# Mutating a minibinder against an Eggerthellaceae tail assembly chaperone

The target is a tail assembly chaperone from Eggerthellaceae, possibly a single domain of it.

Target sequence: MAKIIAFGKLFEPLDIELGDETVHARIDLRDSSVNKNWELLRSSREKMEAIQEAGKALESACGPEADKIAKDMADLMRPAICGAIGEQSYLEILVACGDGEPVQPEEANMVMALVFSEIEVAIIDRIKAFKDHKAAHYLKEIANAQPEPHKA

Starting minibinder: MEEEEEEEEKEEKRKRRRRFFRSLLRKFFKKANKLKKKGNNSKDYLILFLSTFKIISKEIEKDLKDD

Modelled complex:
Amino acid sequence: MAKIIAFGKLFEPLDIELGDETVHARIDLRDSSVNKNWELLRSSREKMEAIQEAGKALESACGPEADKIAKDMADLMRPAICGAIGEQSYLEILVACGDGEPVQPEEANMVMALVFSEIEVAIIDRIKAFKDHKAAHYLKEIANAQPEPHKA
Amino acid sequence: MEEEEEEEEKEEKRKRRRRFFRSLLRKFFKKANKLKKKGNNSKDYLILFLSTFKIISKEIEKDLKDD
Repeated sequence: MAKIIAFGKLFEPLDIELGDETVHARIDLRDSSVNKNWELLRSSREKMEAIQEAGKALESACGPEADKIAKDMADLMRPAICGAIGEQSYLEILVACGDGEPVQPEEANMVMALVFSEIEVAIIDRIKAFKDHKAAHYLKEIANAQPEPHKA
Repeated sequence: MEEEEEEEEKEEKRKRRRRFFRSLLRKFFKKANKLKKKGNNSKDYLILFLSTFKIISKEIEKDLKDD
């Protein structure tokens, strides 16, 4: 049962300002989705950070290698972003980046990296709020001599 | 009450992060436009993105450490 502390929200608004345009998305924070989305974001981030480290040696790379890396970064972000805000919102960002014409995903890597990061922070904040409530509840249970198991 | 002060502190942290990201995005586009005027190649754009991505990653790790 969703509790009033969840504010009746299973989705958090995410407004993406791109010049004079704003894409109105929402982040899926439902219990059924949030763990899957978090795991995908963190897995993709790990792989992107590995590419970042390899990229320090890219000064000798050729143009086709650079194009592939940009596409790989976009391909790592797309499933995680789509999972959290939906494919329609992802496409709307691509259209907003191109002033009404969708750009290629790798042309929006900077914007998408920021979107990716805002989703991560939203989930981090959700996890922190849950841990704070669990810790406070556990301390009260100890004071009353009987801990009560709750969702962890 | 401490809960109100804690909530205000979190909101200010979110506002600071959003201002930082917006400033970062603006700086990125200025540099990308300069590269376009010079007839750049895809390698130069990638290097710019990766350096900026490192900055974003450090900010995210900051938020994780504040757990």

Every structure here was modelled, and each reported effect comes from a computed assessment of the interface, not a measurement.

## 1. L50W

L50, in the binder's second helix, rested against target Q52 and hydrogen-bonded to it through the backbone. Tryptophan gave a predicted loss. It reached target I51, Q52 and M73, but the hydrogen bond disappeared and binder F53 lost contact with M73. The large ring may have crowded the helix out of position.

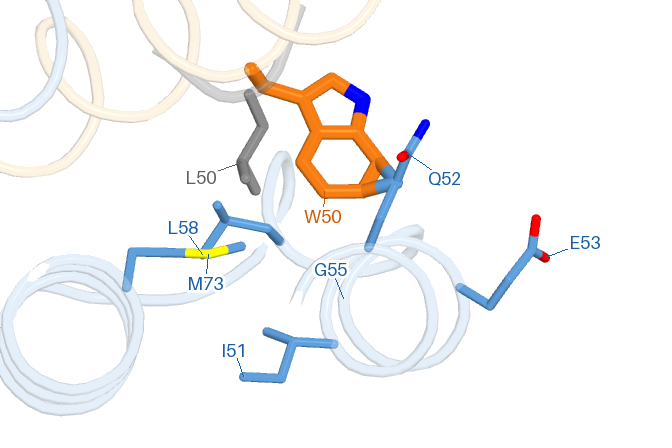
L50W near target I51, Q52 and M73, with the old side chain in gray, the new one in orange and target residues in blue. Each close-up shows one of several predicted models, with close polar atoms joined by dashes; the text follows the consensus of the predictions, so the two can differ.

## 2. L50V

The same leucine beside target Q52 became a smaller valine. This was also computed to be unfavorable. V50 kept both interactions with Q52 and touched target L58, yet binder F53 again came away from M73. With larger and smaller side chains both falling short, leucine's particular shape seemed to matter.

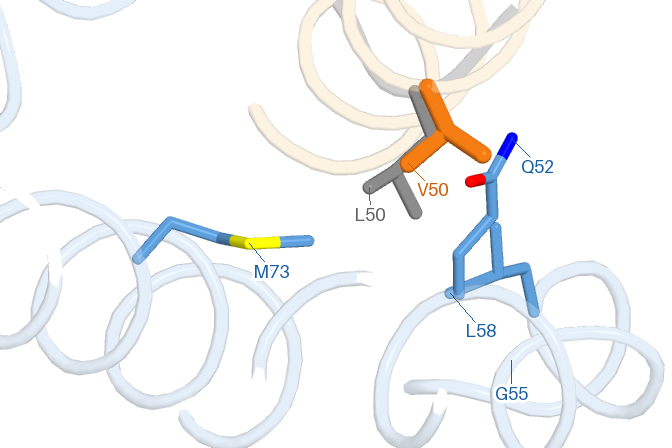
L50V with target Q52, G55, L58 and M73.

## 3. R22V

R22, in the binder's first helix, had no consistent partner on the target. Valine left the prediction essentially unchanged and found no partner either, suggesting that this position contributed little to the interface. The starting design remained the current lead.

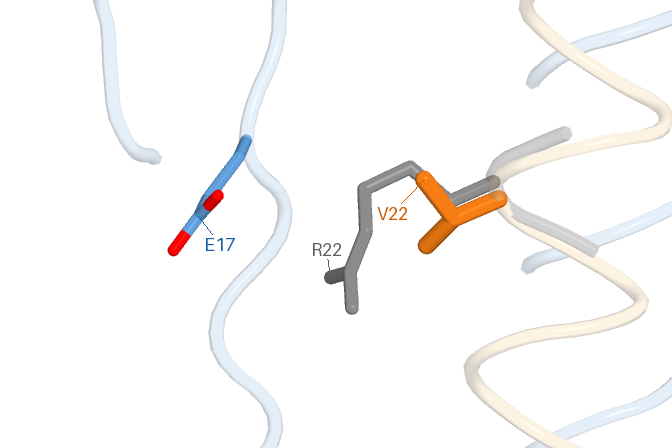
R22V with target E17.

## 4. F49L/L50F/D66M

Binder F49 lay against target M73, N109, M110 and A113, next to L50 on Q52. D66, in the binder's tail, made a backbone hydrogen bond with target K128. Changing all three brought a large predicted loss.

L49 retained only N109 and M110, and M66 just grazed K128. F50 kept its Q52 interactions and added target I69 and M73. Losing the ring at 49 plausibly left a hydrophobic patch underfilled, though any of the three mutations could have contributed.

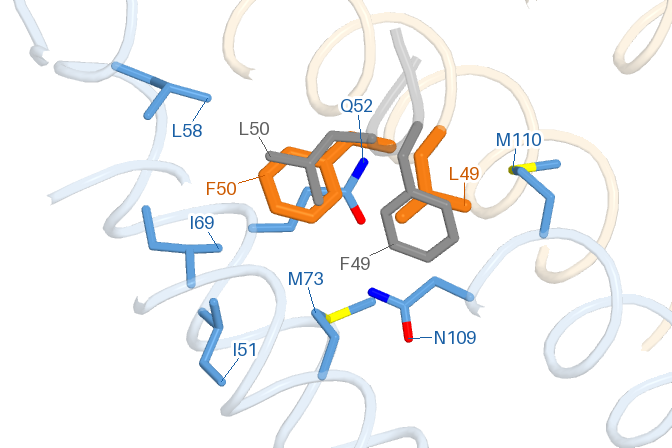
F49L and L50F with target Q52, I69, M73, N109 and M110.

## 5. R17E/F28L/D63E

In the first helix, R17 formed a salt bridge with target E118 and leaned on V121, while F28 covered target M110. In the second, D63 had a backbone hydrogen bond with target K128. The variant was computed to be unfavorable.

Both new glutamates formed salt bridges with K128, and E63 also touched target I124. However, position 17 gave up its old partners, L28 left M110 and only brushed L114, and binder F53 lost M73. The new charge pairs apparently did not make up for what was lost.

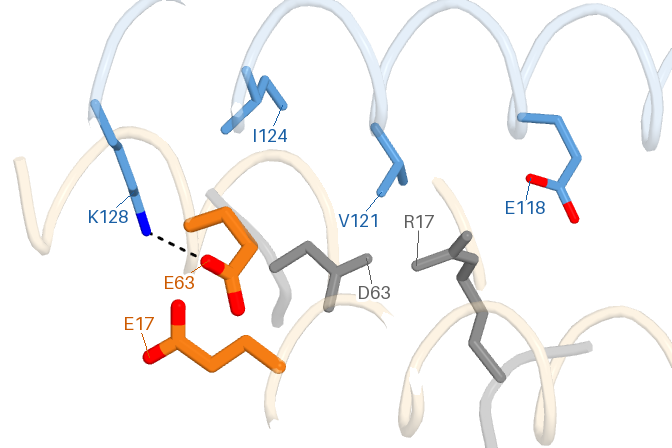
R17E and D63E with target E118, V121, I124 and K128.

## 6. R17A/I56L/L64M

This variant changed R17, the partner of target E118 and V121, along with two second-helix residues: I56, on target M110 and L114, and L64, on target W38 and I124. The predicted effect was neutral, and the mutations were not kept.

A17 made no lasting contact, while L56 added target A113 and M64 added target R42. Either the arginine was dispensable or the extra packing offset its removal.

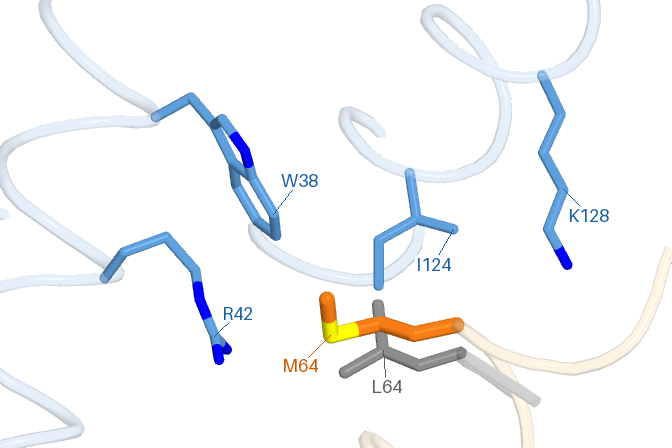
L64M with target W38, R42, I124 and K128.

## 7. F29M/L50E/S51E

Binder F29 and S51 only skimmed target V111 and Q52, respectively, while L50 sat firmly against Q52. A predicted loss followed their replacement.

M29 stayed marginal, E51 had no regular contact, and E50 preserved the Q52 interactions, but binder F53 lost M73 once more. A charge at 50 may be poorly suited to the nonpolar surface nearby, although this variant did not isolate it.

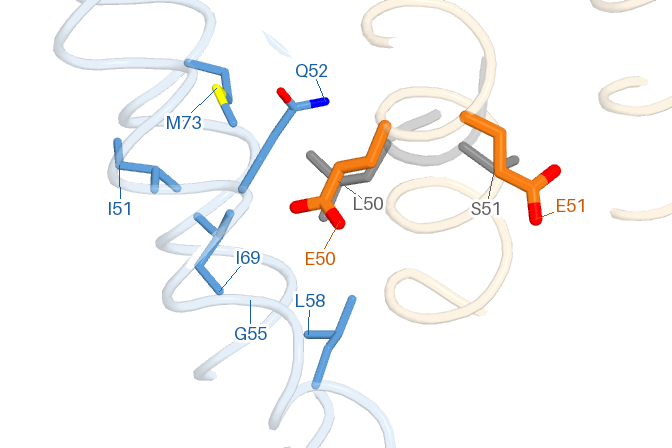
L50E and S51E with target I51, Q52, L58 and M73.

## 8. E61N

E61, in the binder's second helix, sat close to another negative charge, target E49. Swapping in asparagine made no appreciable computed difference. N61 hardly met E49, and binder F29 settled against target V111. Any repulsion between the glutamates had probably cost little.

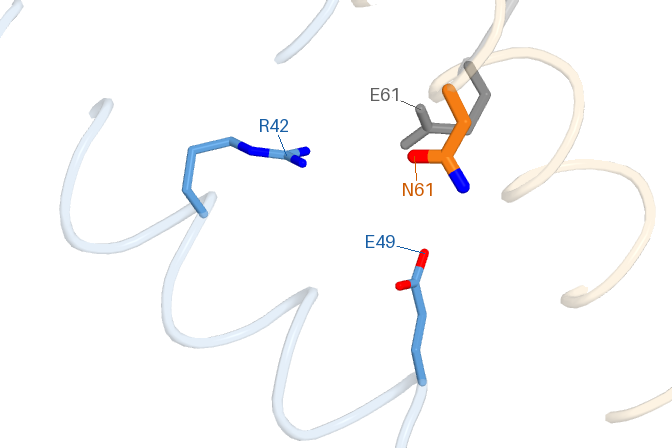
E61N with target R42 and E49.

## 9. F21Y

F21, in the first helix, nestled against target L114, S117 and E118. Adding a hydroxyl to its ring was computed to be unfavorable. Y21 kept all three neighbors, and binder L25 even gained target V111, so the contacts did not explain the result. One possibility is that the hydroxyl was partly buried without a hydrogen-bond partner.

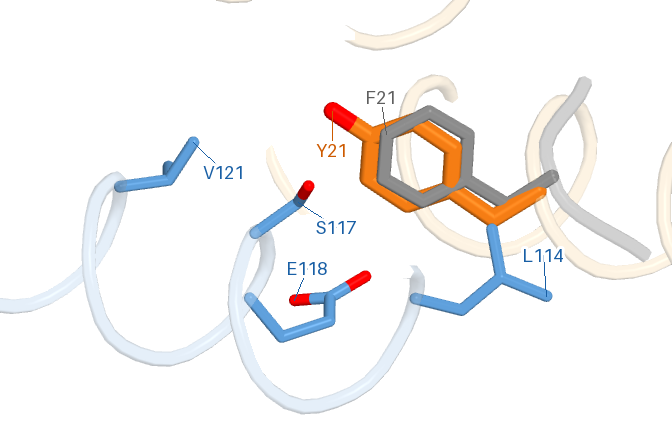
F21Y with target L114, S117, E118 and V121.

## 10. F28Y/F49N/D66E

Binder F28 and F49 both touched target M110, with F49 also spanning M73, N109 and A113. D66 held target K128 through a backbone hydrogen bond. The predicted loss was large.

The variant could not be placed on the target with confidence, so its contacts were unknown. Making two hydrophobic side chains more polar may have undermined the patch around M110, but the individual effects could not be separated.

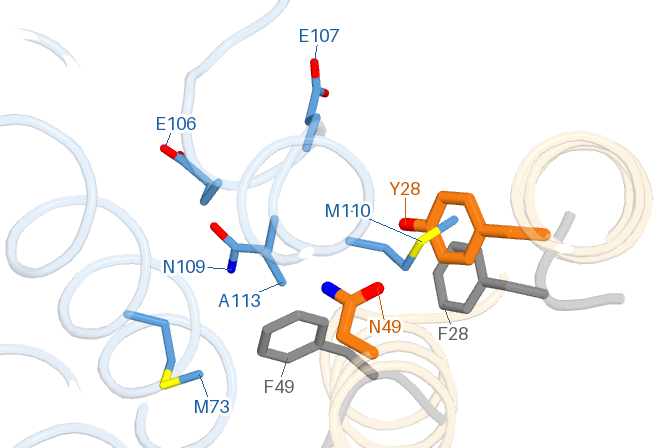
F28Y and F49N with target M73, N109, M110 and A113.

## 11. K10R

K10, early in the binder's first helix, made only glancing contact with target D132. Arginine produced a predicted gain, and this variant became the current lead. R10 lay against target A129. It had no salt bridge, so the benefit may have come from the longer, flat-tipped side chain covering the edge of the interface.

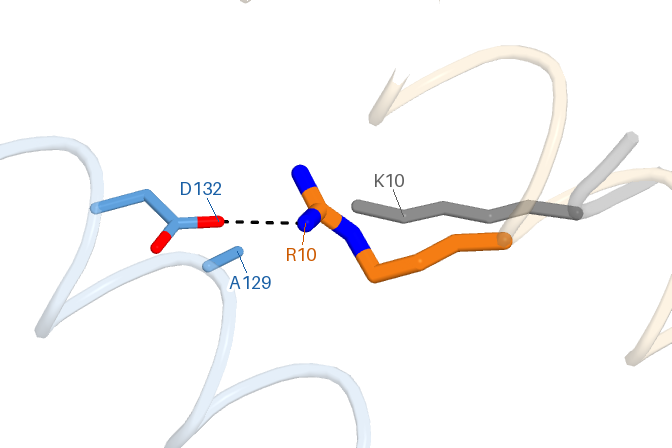
K10R with target A129 and D132.

## 12. N41S/I47L/I56L

Neither N41, in the loop between the binder's helices, nor I47, in the second helix, had a stable target contact. In the current lead, I56 touched only target L114. The combination was computed to be favorable, and all three mutations were carried forward alongside K10R.

L56 spread across target A113, L114 and S117. S41 still had no partner, L47 brushed target E59, and binder L46 let go of target L58. Better packing at 56 is a plausible reason, but I56L was never tried alone and had also been part of the neutral variant 6.

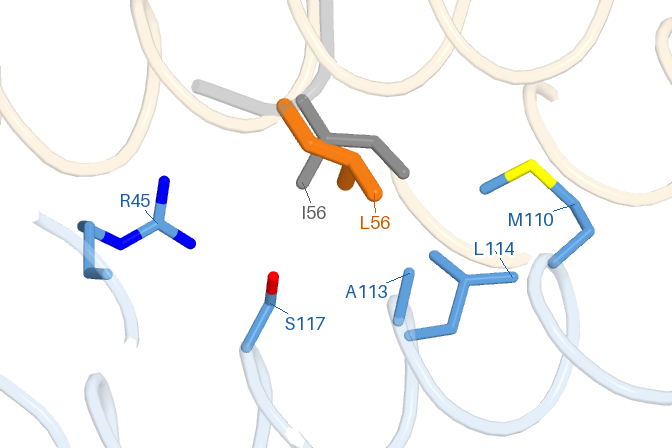
I56L with target M110, A113, L114 and S117.

## 13. L50W

Tryptophan was tried again in the updated lead, where L50 still had its packing and backbone hydrogen bond with target Q52. This time the predicted loss was large.

W50 touched target I51, Q52, I69 and M73, and binder R14 gained a salt bridge with target E12. As before, though, the hydrogen bond and binder F53's contact with M73 vanished. The ring seemed to reach more neighbors at the expense of the overall fit.

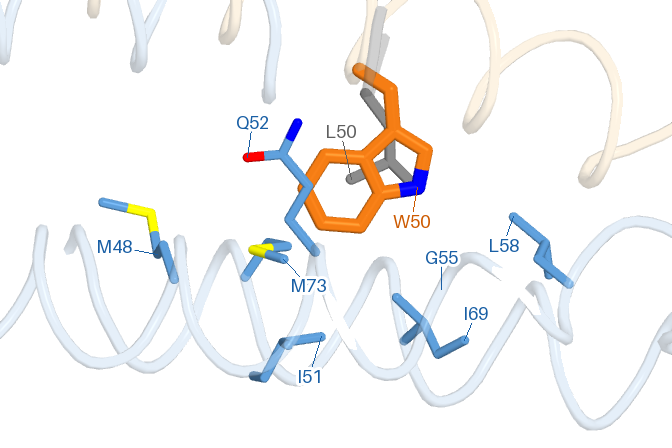
L50W with target M48, I51, Q52, I69 and M73.

## 14. L50Q

Next, the leucine on target Q52 became glutamine, which is similar in size but polar. It was computed to be strongly unfavorable.

Q50 held on to Q52 and reached target L58. Elsewhere a few contacts formed, but binder F21, L46 and F53 lost target L114, A70 and M73, respectively. These scattered changes suggested that position 50 influenced how both helices were seated.

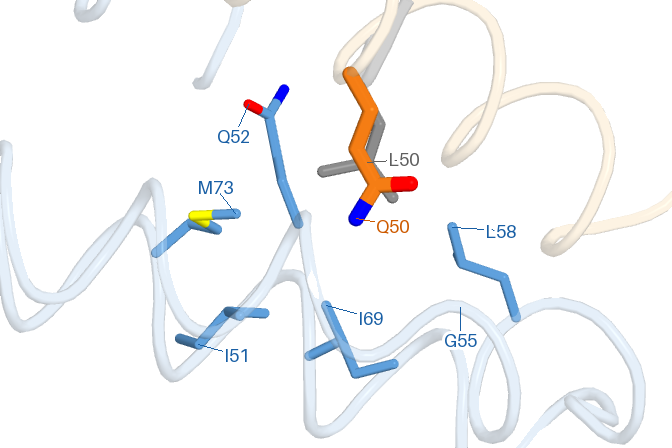
L50Q with target I51, Q52, L58, I69 and M73.

## 15. L25W

L25, in the first helix, lay on target M110 and L114. Enlarging it to tryptophan led to a large predicted loss.

W25 left M110 and extended to target E17, L18 and V111 while keeping L114. Despite some new contacts elsewhere, binder F21 lost L114 and F53 lost M73. The ring was probably too bulky for the space and displaced the surrounding packing.

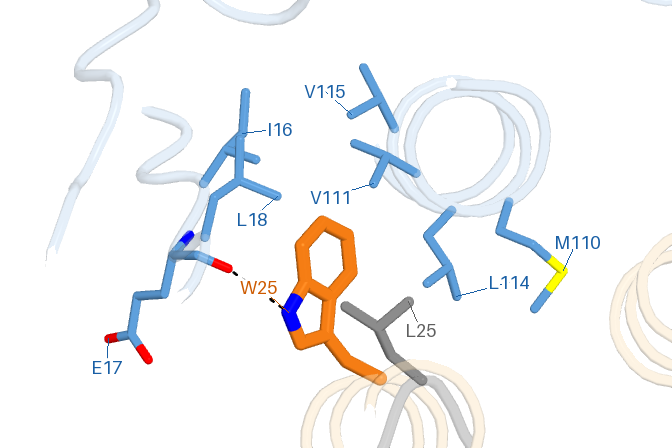
L25W with target E17, L18, M110, V111 and L114.

## 16. F53E

In the current lead, second-helix F53 was surrounded by target R45, M48, M73 and A113. Glutamate came out about even in the prediction and was not adopted.

E53 formed a salt bridge with R45 and a hydrogen bond with target Q52. Binder L50 took up contact with M73, and binder S57 hydrogen-bonded to target E49. These interactions may have compensated for the ring. The result also cautioned against blaming earlier losses solely on F53 leaving M73.

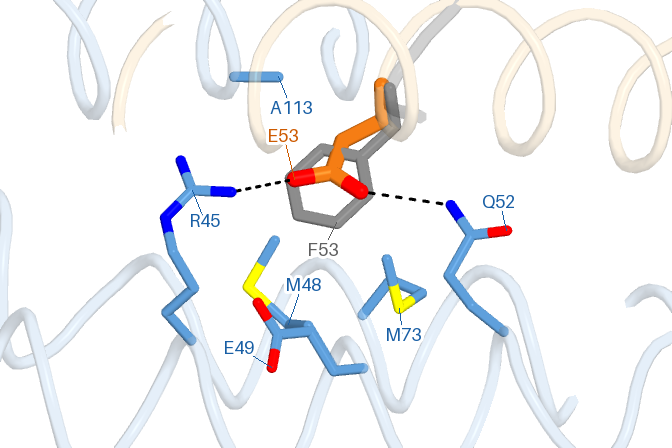
F53E with target R45, M48, Q52, M73 and A113.

## 17. R17W

Binder R17 still leaned on target V121, but its salt bridge in the current lead was with target D125. Tryptophan delivered a predicted gain and was kept.

W17 stayed on V121, while binder K13 took over the salt bridge with D125, to which binder D63 also drew close despite their matching charges. A broad ring may cover valine better than arginine does, with the nearby lysine supplying the charge pair.

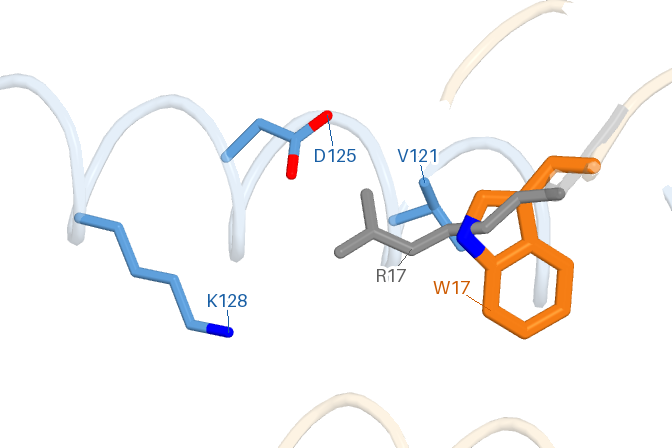
R17W with target V121, D125 and K128.

## What the target wants from a binder

The best design was variant 17, carrying K10R/R17W/N41S/I47L/I56L. It showed a large predicted gain over the start, with a confidently modelled interface.

Final minibinder: MEEEEEEEEREEKRKRWRRFFRSLLRKFFKKANKLKKKGNSSKDYLLLFLSTFKILSKEIEKDLKDD

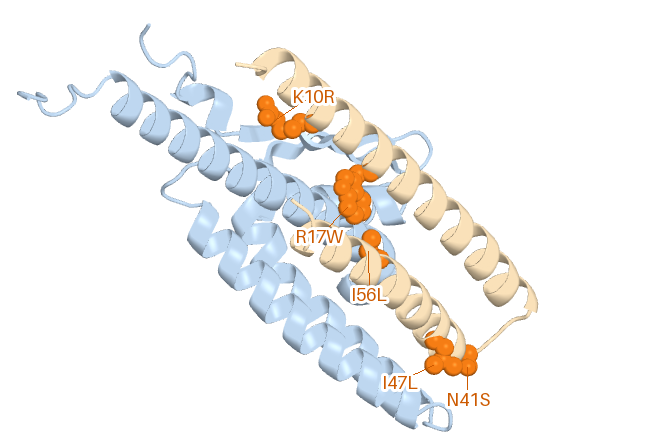
The final complex, with the target in pale blue, the binder in pale orange and side chains that differ from the start as orange spheres.

The predictions favor a closely fitted hydrophobic center. In the binder's first helix, that means phenylalanine at 21 and leucine at 25 against target L114, and tryptophan at 17 over V121. In the second, it means leucine at 50 beside target Q52, where every variant with a replacement fared worse. Binder F28 and F49 around target M110, and L56 on A113 and L114, also look worth keeping, though they were changed only in combinations.

Around that center, the final model paired binder K13 with target D125, S42 with D67, S57 with R45 and E61 with R42, while binder L46 and L64 packed against target I69 and W38, respectively. Arginine was favored over lysine at binder position 10, although its A129 contact did not persist in the final model. Position 53 accepted either an aromatic ring or a glutamate paired with target R45, and 22 and 61 each tolerated a substitution.

The predictions argue against tryptophan at binder positions 25 and 50, tyrosine at 21, and valine or polar residues at 50. They also suggest caution about shrinking F28 or F49 or making them more polar. Extra contacts alone were a poor guide, since several variants reached more target residues and were still computed to be unfavorable.